# Fitting a nanobody to a MarR family regulator

How can a binder cover exposed hydrophobic side chains while accommodating the acidic groups around them, which are costly to take out of water? That is the problem posed by this largely helical site on a MarR family transcriptional regulator from Prosthecochloris.

Target sequence: MTRYTIEKHVIYRFEEALDTGVVFHAHRKKAMMISVFTCMVLSLLDDTPLSPGEISYRTGIESSEVENIIEILVREHYVQACCRSDNHEN

Starting nanobody: EVQLVESGGGLVQAGGSLGLSCSASGLTFSLGLMGWYRQAPGKQREFVARIFGGGITTYADTVKGRFTISRDNAKNTVYLQMNSLKPEDTAVYYCSSWRNPNTRYWGQGTLVTVSS

Modelled complex:
């Protein structure tokens, strides 16, 4: 199973009053609007590397939705695959 | 089909406490995101508290330390315990459920009135 982690220089914030959030890559100068589901995924990955299955278990979010969220975050360079045994941030 | 029914609203004096509950039905409901929102007269609906299926919770700053959201997955029920109530907590409180970002359900609401 592949685990993921938040990339370096990534900042995210969720505005509860607006039910929306933003993720920003400080070095790439790119931002993306995020849902509450994406914000929760980011907060977990900010804490420790996790696989989509582990995220789905902890959050109760449908695993296919978690996989879709991770796919987007990886494609947009906010999250990357990593190896648990090495504890690297690639 | 998902149905959400709130209960527990009423009149309470400032400084008092009130517990709300939201009963949910639907085959996939118990794994979804549940939350409480409120709408005061003349204002937009605002977020109060949210709980994920795994138990992770978040709160609006205005209610932190006073309100507690919880869930009983066996009963398909979400609760909002409201303590140290203030007149500005007066609103219709809505239960909401999300299965994914594009599918959201709302209850009919329950009125909470906090008198000074």
């Amino acid at each position: 199973m592949t685990r993921y982690t938040i990339e370096k220089h990534v900042i995210y914030r969720f505005e509860e009053a607006l039910d929306t959030g933003v993720v920003f890559h400080a070095h790439r100068k790119k931002a993306m609007m995020i849902s509450v589901f994406t914000c929760m995924v980011l907060s977990l990955l900010d804490d420790t590397p996790l696989s989509p299955g582990e995220i789905s278990y902890r959050t109760g979010i449908e695993s296919s939705e978690v996989e879709n969220i991770i796919e987007i975050l990886v494609r947009e360079h906010y999250v990357q695959a990593c190896c648990r045994s090495d504890n690297h941030e690639n | 089909e998902v149905q959400l029914v709130e209960s527990g609203g009423g009149l309470v004096q400032a400084g008092g406490s009130l517990g709300l509950s939201c009963s949910a039905s639907g085959l996939t409901f118990s794994l979804g995101l549940m939350g409480w929102y409120r709408q005061a007269p003349g204002k937009q609906r605002e977020f109060v508290a949210r709980i994920f299926g795994g138990g992770i919770t978040t709160y609006a700053d205005t209610v932190k330390g006073r309100f507690t959201i919880s869930r009983d997955n066996a009963k398909n029920t979400v609760y909002l315990q409201m303590n140290s109530l203030k007149p500005e907590d007066t609103a219709v409180y809505y239960c909401s459920s999300w299965r994914n970002p594009n599918t959201r359900y709302w209850g009919q609401g329950t009125l909470v009135t906090v008198s000074s």

All structures and binding effects here come from calculation, not experiment. Numbering runs sequentially along each chain rather than following an antibody scheme. Every substitution is in the binder, and each variant is built on and compared with the current lead, initially the starting nanobody.

## 1. I56M/P101T

I56 in CDR2 touches target M40, L44 and T59, while P101 in CDR3 touches target S35, F37 and E65. What do methionine and threonine do here?

Predicted binding is essentially unchanged, so the current lead stays. M56 loses target T59, T101 keeps F37 and hydrogen-bonds to E65, and binder W98 leaves target D19. Gains and losses may cancel.

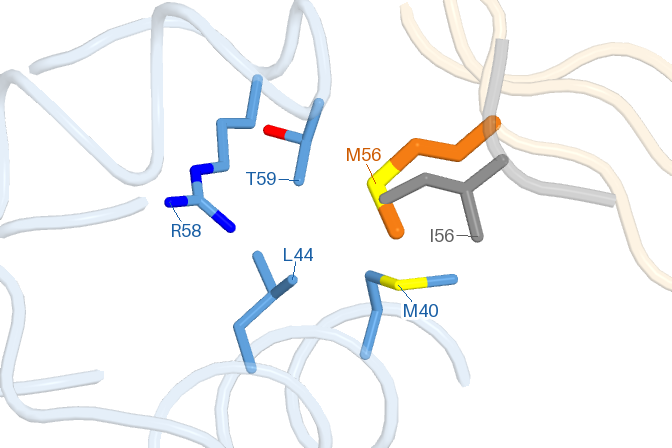
I56M beside target M40, L44, R58 and T59, with the old side chain gray, the new one orange and target residues blue. Only one of the repeated predictions is pictured each time, with dashes for its possible hydrogen bonds; a bond that most other predictions lack is treated as absent in the text.

## 2. F52S

F52 in CDR2 rests against target M40, T59 and I61. What happens with a small, polar serine?

The substitution is predicted to impair binding and is dropped. No reliable pose emerges, but removing the ring plausibly uncovers a largely hydrophobic patch.

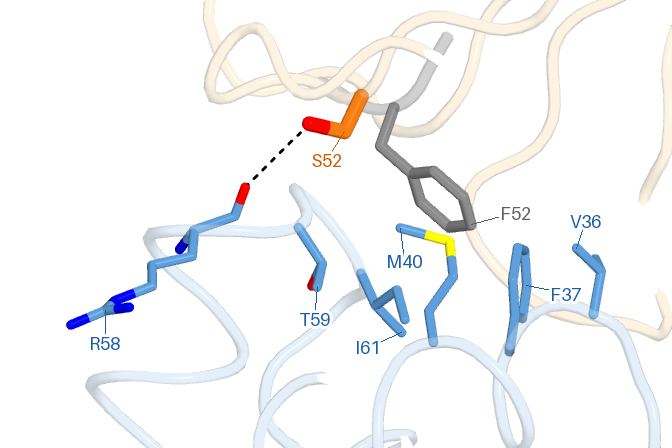
F52S near target F37, M40, T59 and I61.

## 3. F52L

How does leucine, which is hydrophobic like F52, fare against the same target M40, T59 and I61?

It too is predicted to impair binding, so F52 stays. The pose is again uncertain. Hydrophobicity alone seems insufficient, suggesting that the ring's size or flat shape matters.

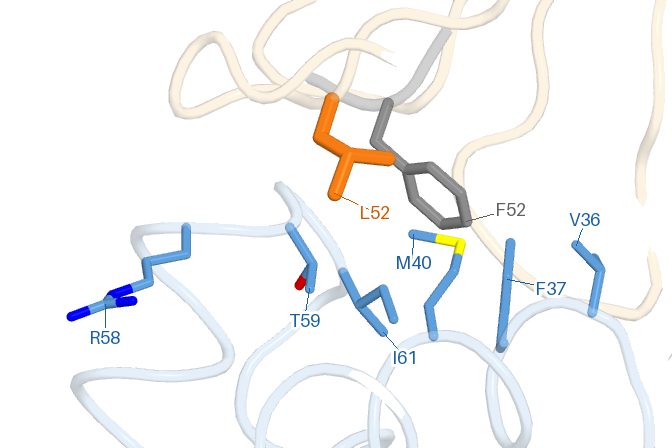
F52L near target F37, M40, T59 and I61.

## 4. P101F

Binder P101 lies against target S35, F37 and E65. What does an aromatic ring change?

Predicted binding stays about level, and proline is retained. F101 keeps target F37 and E65 and trades S35 for I69, apparently an even exchange.

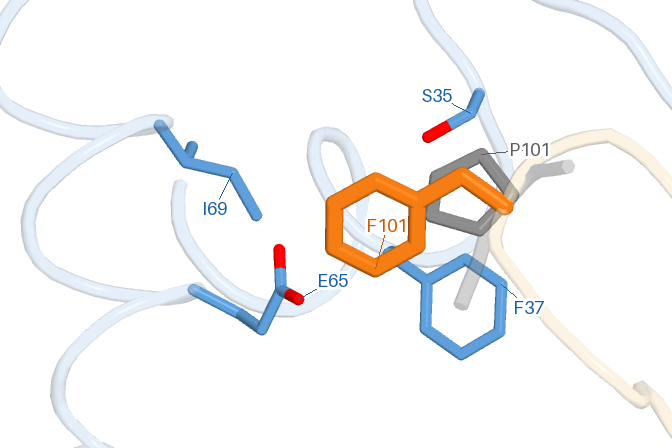
P101F with target S35, F37, E65 and I69.

## 5. G32N

G32 in CDR1 has no persistent contact with the target. Does asparagine make a difference?

It is predicted to improve binding, and this variant becomes the current lead. N32 makes no persistent contact either, so contacts do not explain the gain. Replacing a flexible glycine might steady the loop.

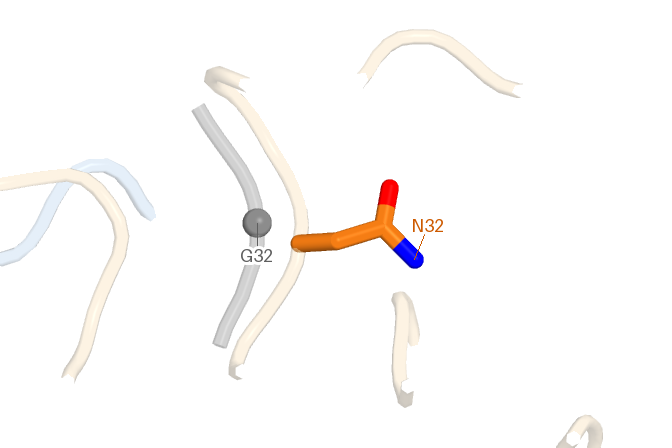
G32N, with no target residue close enough to draw.

## 6. F52Y/W98I/P101N

Binder F52 now touches target F37, M40 and I61; W98 in CDR3 touches target D19, V36 and F37; and P101 touches target S35, F37 and E65. What follows from tyrosine, isoleucine and asparagine together?

The combination is predicted to impair binding severely and is discarded. The binder cannot be placed reliably. A buried hydroxyl at 52 could be costly, but the three effects are inseparable.

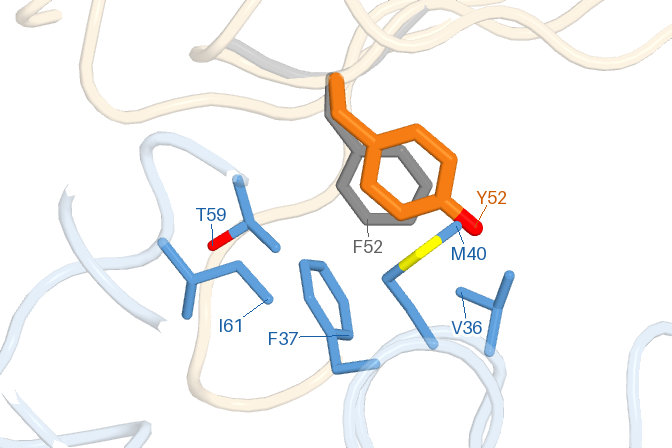
F52Y near target F37, M40, T59 and I61, with the variant laid onto the earlier design's pose.

## 7. N100H

N100 in CDR3 only grazes target F37 and E65. How does histidine compare?

Histidine is predicted to impair binding and is not kept. It grazes the same residues, while binder I56 gains target L44. These contacts offer no clear explanation.

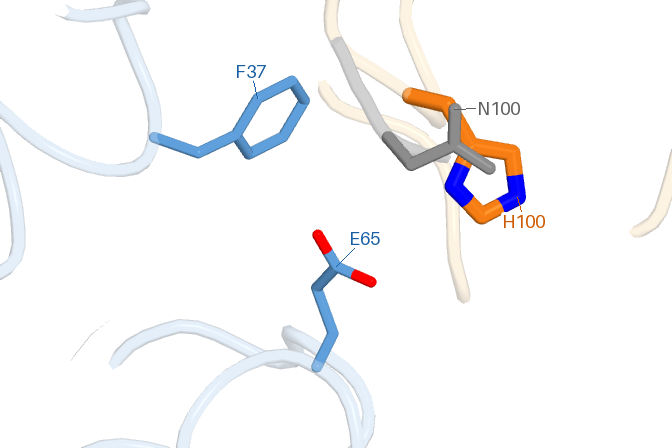
N100H beside target F37 and E65.

## 8. P101S

What if serine replaces binder P101 against target S35, F37 and E65?

This is predicted to impair binding, so proline remains. S101 touches only target F37, although binder I56 gains target L44. The earlier threonine and phenylalanine both reach E65, so losing that contact may be the cost.

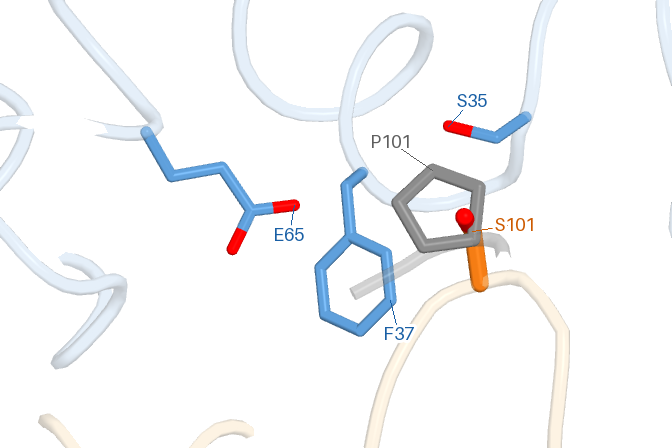
P101S with target S35, F37 and E65.

## 9. S30R/L31Y

In CDR1, S30 brushes target G60, and L31 brushes G60 and E62. What do the larger arginine and tyrosine bring?

The pair is predicted to improve binding and joins the current lead. Y31 settles against target E62, while R30 still only brushes G60. Tyrosine's broad ring is a plausible contributor, though this variant does not isolate it.

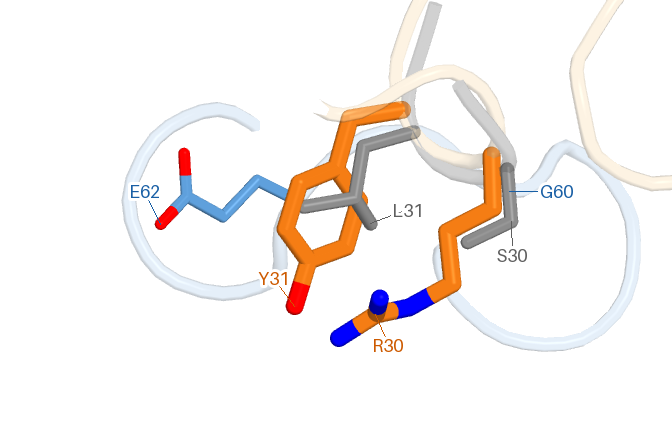
S30R/L31Y near target G60 and E62.

## 10. G53S/T57A/P101F

In CDR2, G53 forms a backbone-to-backbone hydrogen bond with target T59, and T57 has no lasting contact. Binder P101 touches target S35, F37 and E65. How do serine, alanine and phenylalanine fare together?

They are predicted to impair binding sharply, and none is kept. S53 hydrogen-bonds to the backbone of target T59 and G60, and F101 again reaches I69. However, binder Y31 loses target E62, and framework Y37 loses its hydrogen bond and packing with target D19. Since P101F alone is neutral in an earlier lead, suspicion falls on CDR2, where a side chain at 53 may shift the binder.

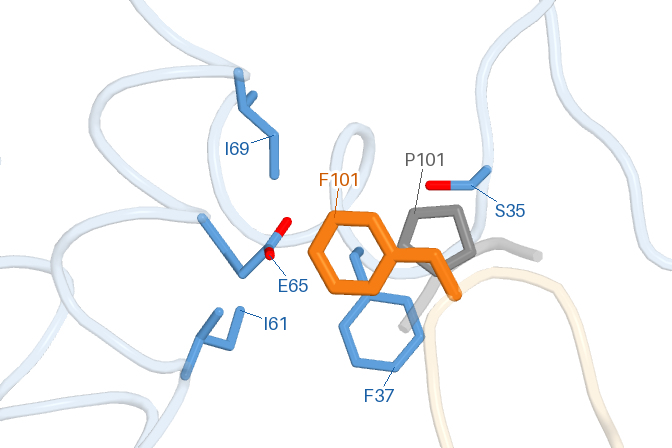
P101F among target S35, F37, I61, E65 and I69.

## 11. F52M/G53D

Binder F52 covers target M40, T59 and I61, and G53 bonds to the T59 backbone. What comes of methionine and aspartate?

This variant is predicted to impair binding greatly and is set aside. It has no dependable pose. Losing the ring and bringing negative charge toward an acidic site could both contribute.

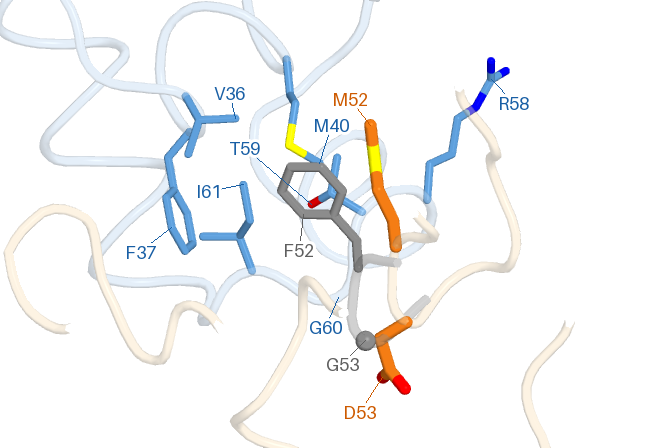
F52M/G53D near target M40, T59, G60 and I61.

## 12. W98Q

Binder W98 spans target D19, V36 and F37. What happens with the smaller, polar glutamine?

Glutamine is predicted to improve binding and enters the current lead. Q98 touches only target F37, binder L33 loses target V36, and binder Y37 loses target D19. The lost contacts do not explain the gain. Perhaps the bulky indole crowds this spot or shields D19 from water.

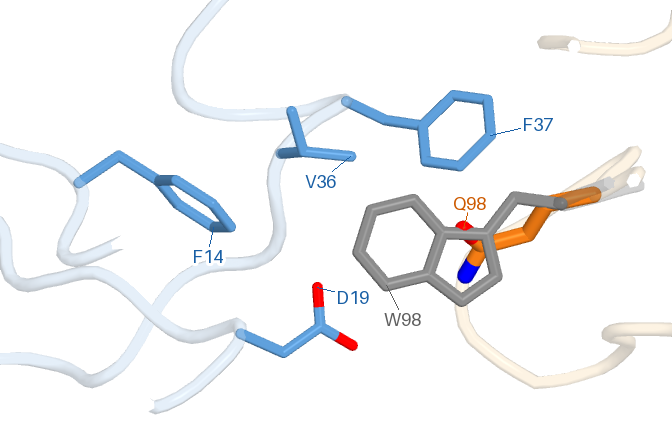
W98Q with target F14, D19, V36 and F37.

## 13. N100A/P101W/R104K

In CDR3, N100 now rests on target E65, P101 touches target S35 and F37, and R104 forms a salt bridge with target D19. What do alanine, tryptophan and lysine do?

Together they are predicted to improve binding, and all are carried forward. A100 touches target F37 and E65, W101 lies along the target helix at E65, N68, I69 and I72, and K104 preserves the bridge. Binder R99 switches its salt bridge from target E62 to E65. Wider coverage of the helix is a likely reason, but no single substitution can take the credit.

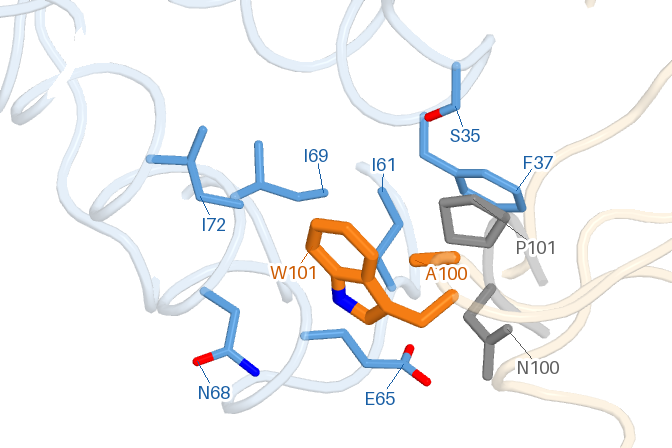
N100A/P101W beside target F37, E65, N68, I69 and I72.

## 14. R30G

Binder R30 makes only glancing contact with target G60. Does removing its side chain matter?

Predicted binding hardly moves, and the current lead keeps R30. G30 makes the same marginal contact, supporting the inference that Y31 supplies the gain in variant 9.

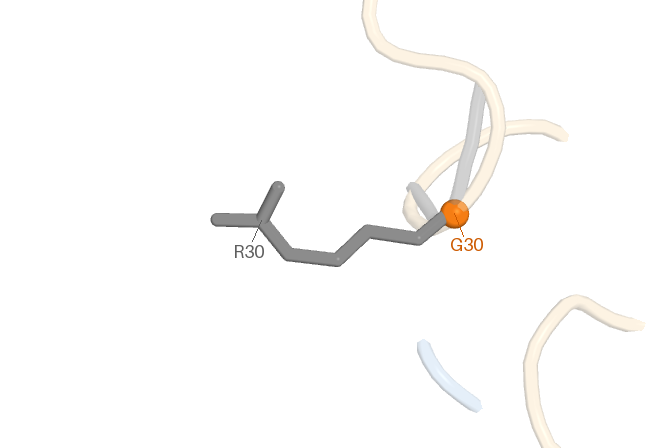
R30G, with no target residue near enough to show.

## 15. R99L

Binder R99 pairs with target E65. What is the effect of an uncharged leucine?

Leucine is predicted to impair binding, so arginine stays. L99 merely skims target F37, and binder W101 loses target N68. The salt bridge probably provides attraction and helps position the loop.

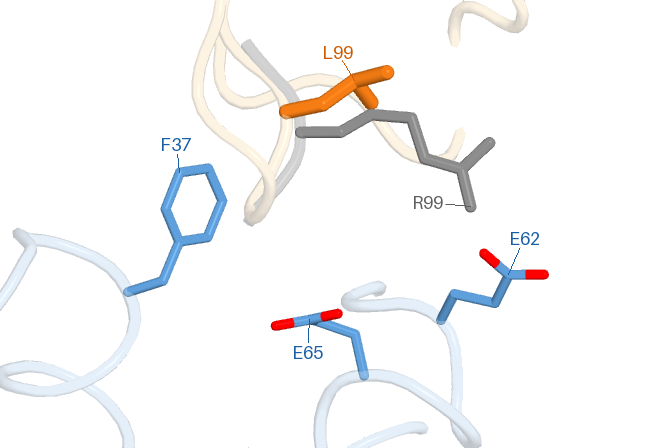
R99L near target F37, E62 and E65.

## 16. L33I/R99L/W101Y

L33 in CDR1 touches target F37, binder R99 bridges to target E65, and W101 covers target E65, N68, I69 and I72. How do isoleucine, leucine and tyrosine compare?

The set is predicted to impair binding heavily and is rejected. I33 keeps target F37, L99 loses the bridge, and Y101 contacts only E65, adding a hydrogen bond. Binder Y31 loses target E62 and F52 loses target F37 and I61, although I56 gains target L44 and R58. Reduced helix coverage may compound the cost of R99L.

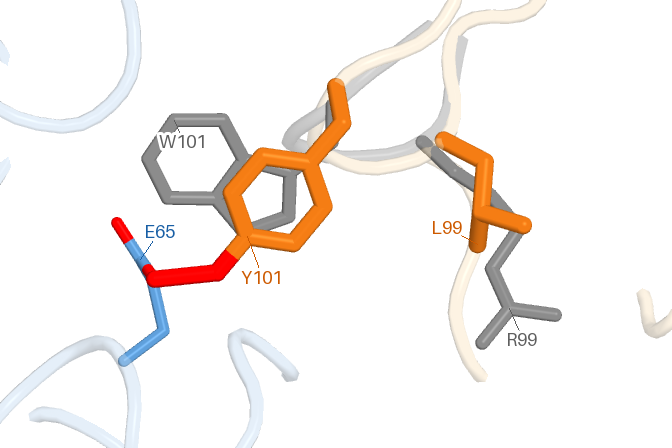
R99L/W101Y beside target E65, with the old binder laid onto the new pose.

## 17. Q98W/A100N

Binder Q98 touches target F37, and A100 touches F37 and E65. What happens when both return to their starting identities?

The reversal is predicted to impair binding strongly and is not adopted. W98 regains target D19 and V36, but N100 only grazes F37. Binder R99 and W101 both lose target E65, and F52 loses target I61, despite new contacts from L33 to target V36 and W101 to target S35. The smaller pair may let CDR3 sit closer to the helix.

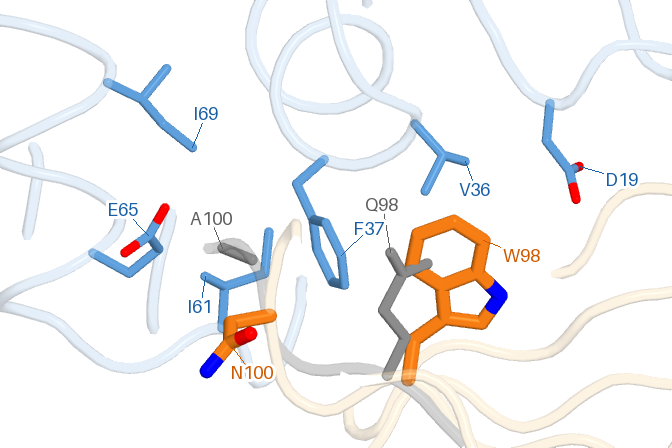
Q98W/A100N among target D19, V36, F37 and E65.

## What this target asks of a binder

The best design is variant 13, carrying S30R/L31Y/G32N/W98Q/N100A/P101W/R104K. It is predicted to bind far better than the start, with a confidently modelled interface.

Final sequence: EVQLVESGGGLVQAGGSLGLSCSASGLTFRYNLMGWYRQAPGKQREFVARIFGGGITTYADTVKGRFTISRDNAKNTVYLQMNSLKPEDTAVYYCSSQRAWNTKYWGQGTLVTVSS

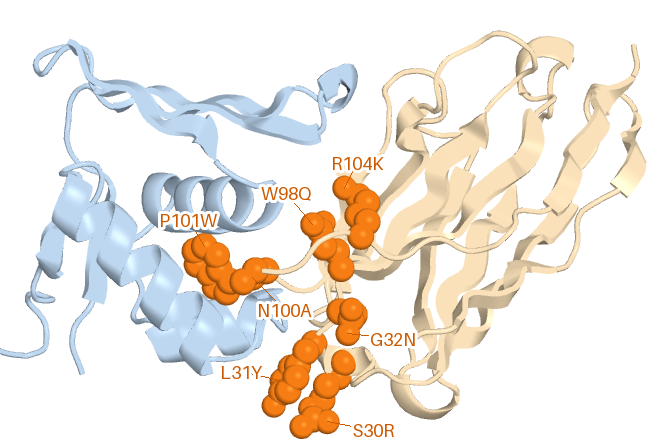
The final complex, with the target pale blue, the binder pale orange and side chains that differ from the start as orange spheres.

The predictions favor phenylalanine at binder position 52, over target F37, M40, T59 and I61. Beside it, binder G53 and G54 bond to the T59 backbone, while binder I56 and L33 add hydrophobic contact with target M40 and F37, respectively. CDR1 also does well with Y31 against target E62 and asparagine at 32.

In CDR3, they favor glutamine over tryptophan at 98, and a small A100 together with a broad W101 along the target helix. Positive side chains meet the acidic rim: binder R50, R99 and K104 pair with target E16, E65 and D19, and framework F47 also rests on E16. Position 30 appears tolerant.

The predictions argue against replacing F52, exchanging R99 for leucine, or placing histidine at 100 or serine at 101. Side chains at 53 also look risky, though that evidence comes only from combined substitutions. Extra contacts alone do not ensure better predicted binding.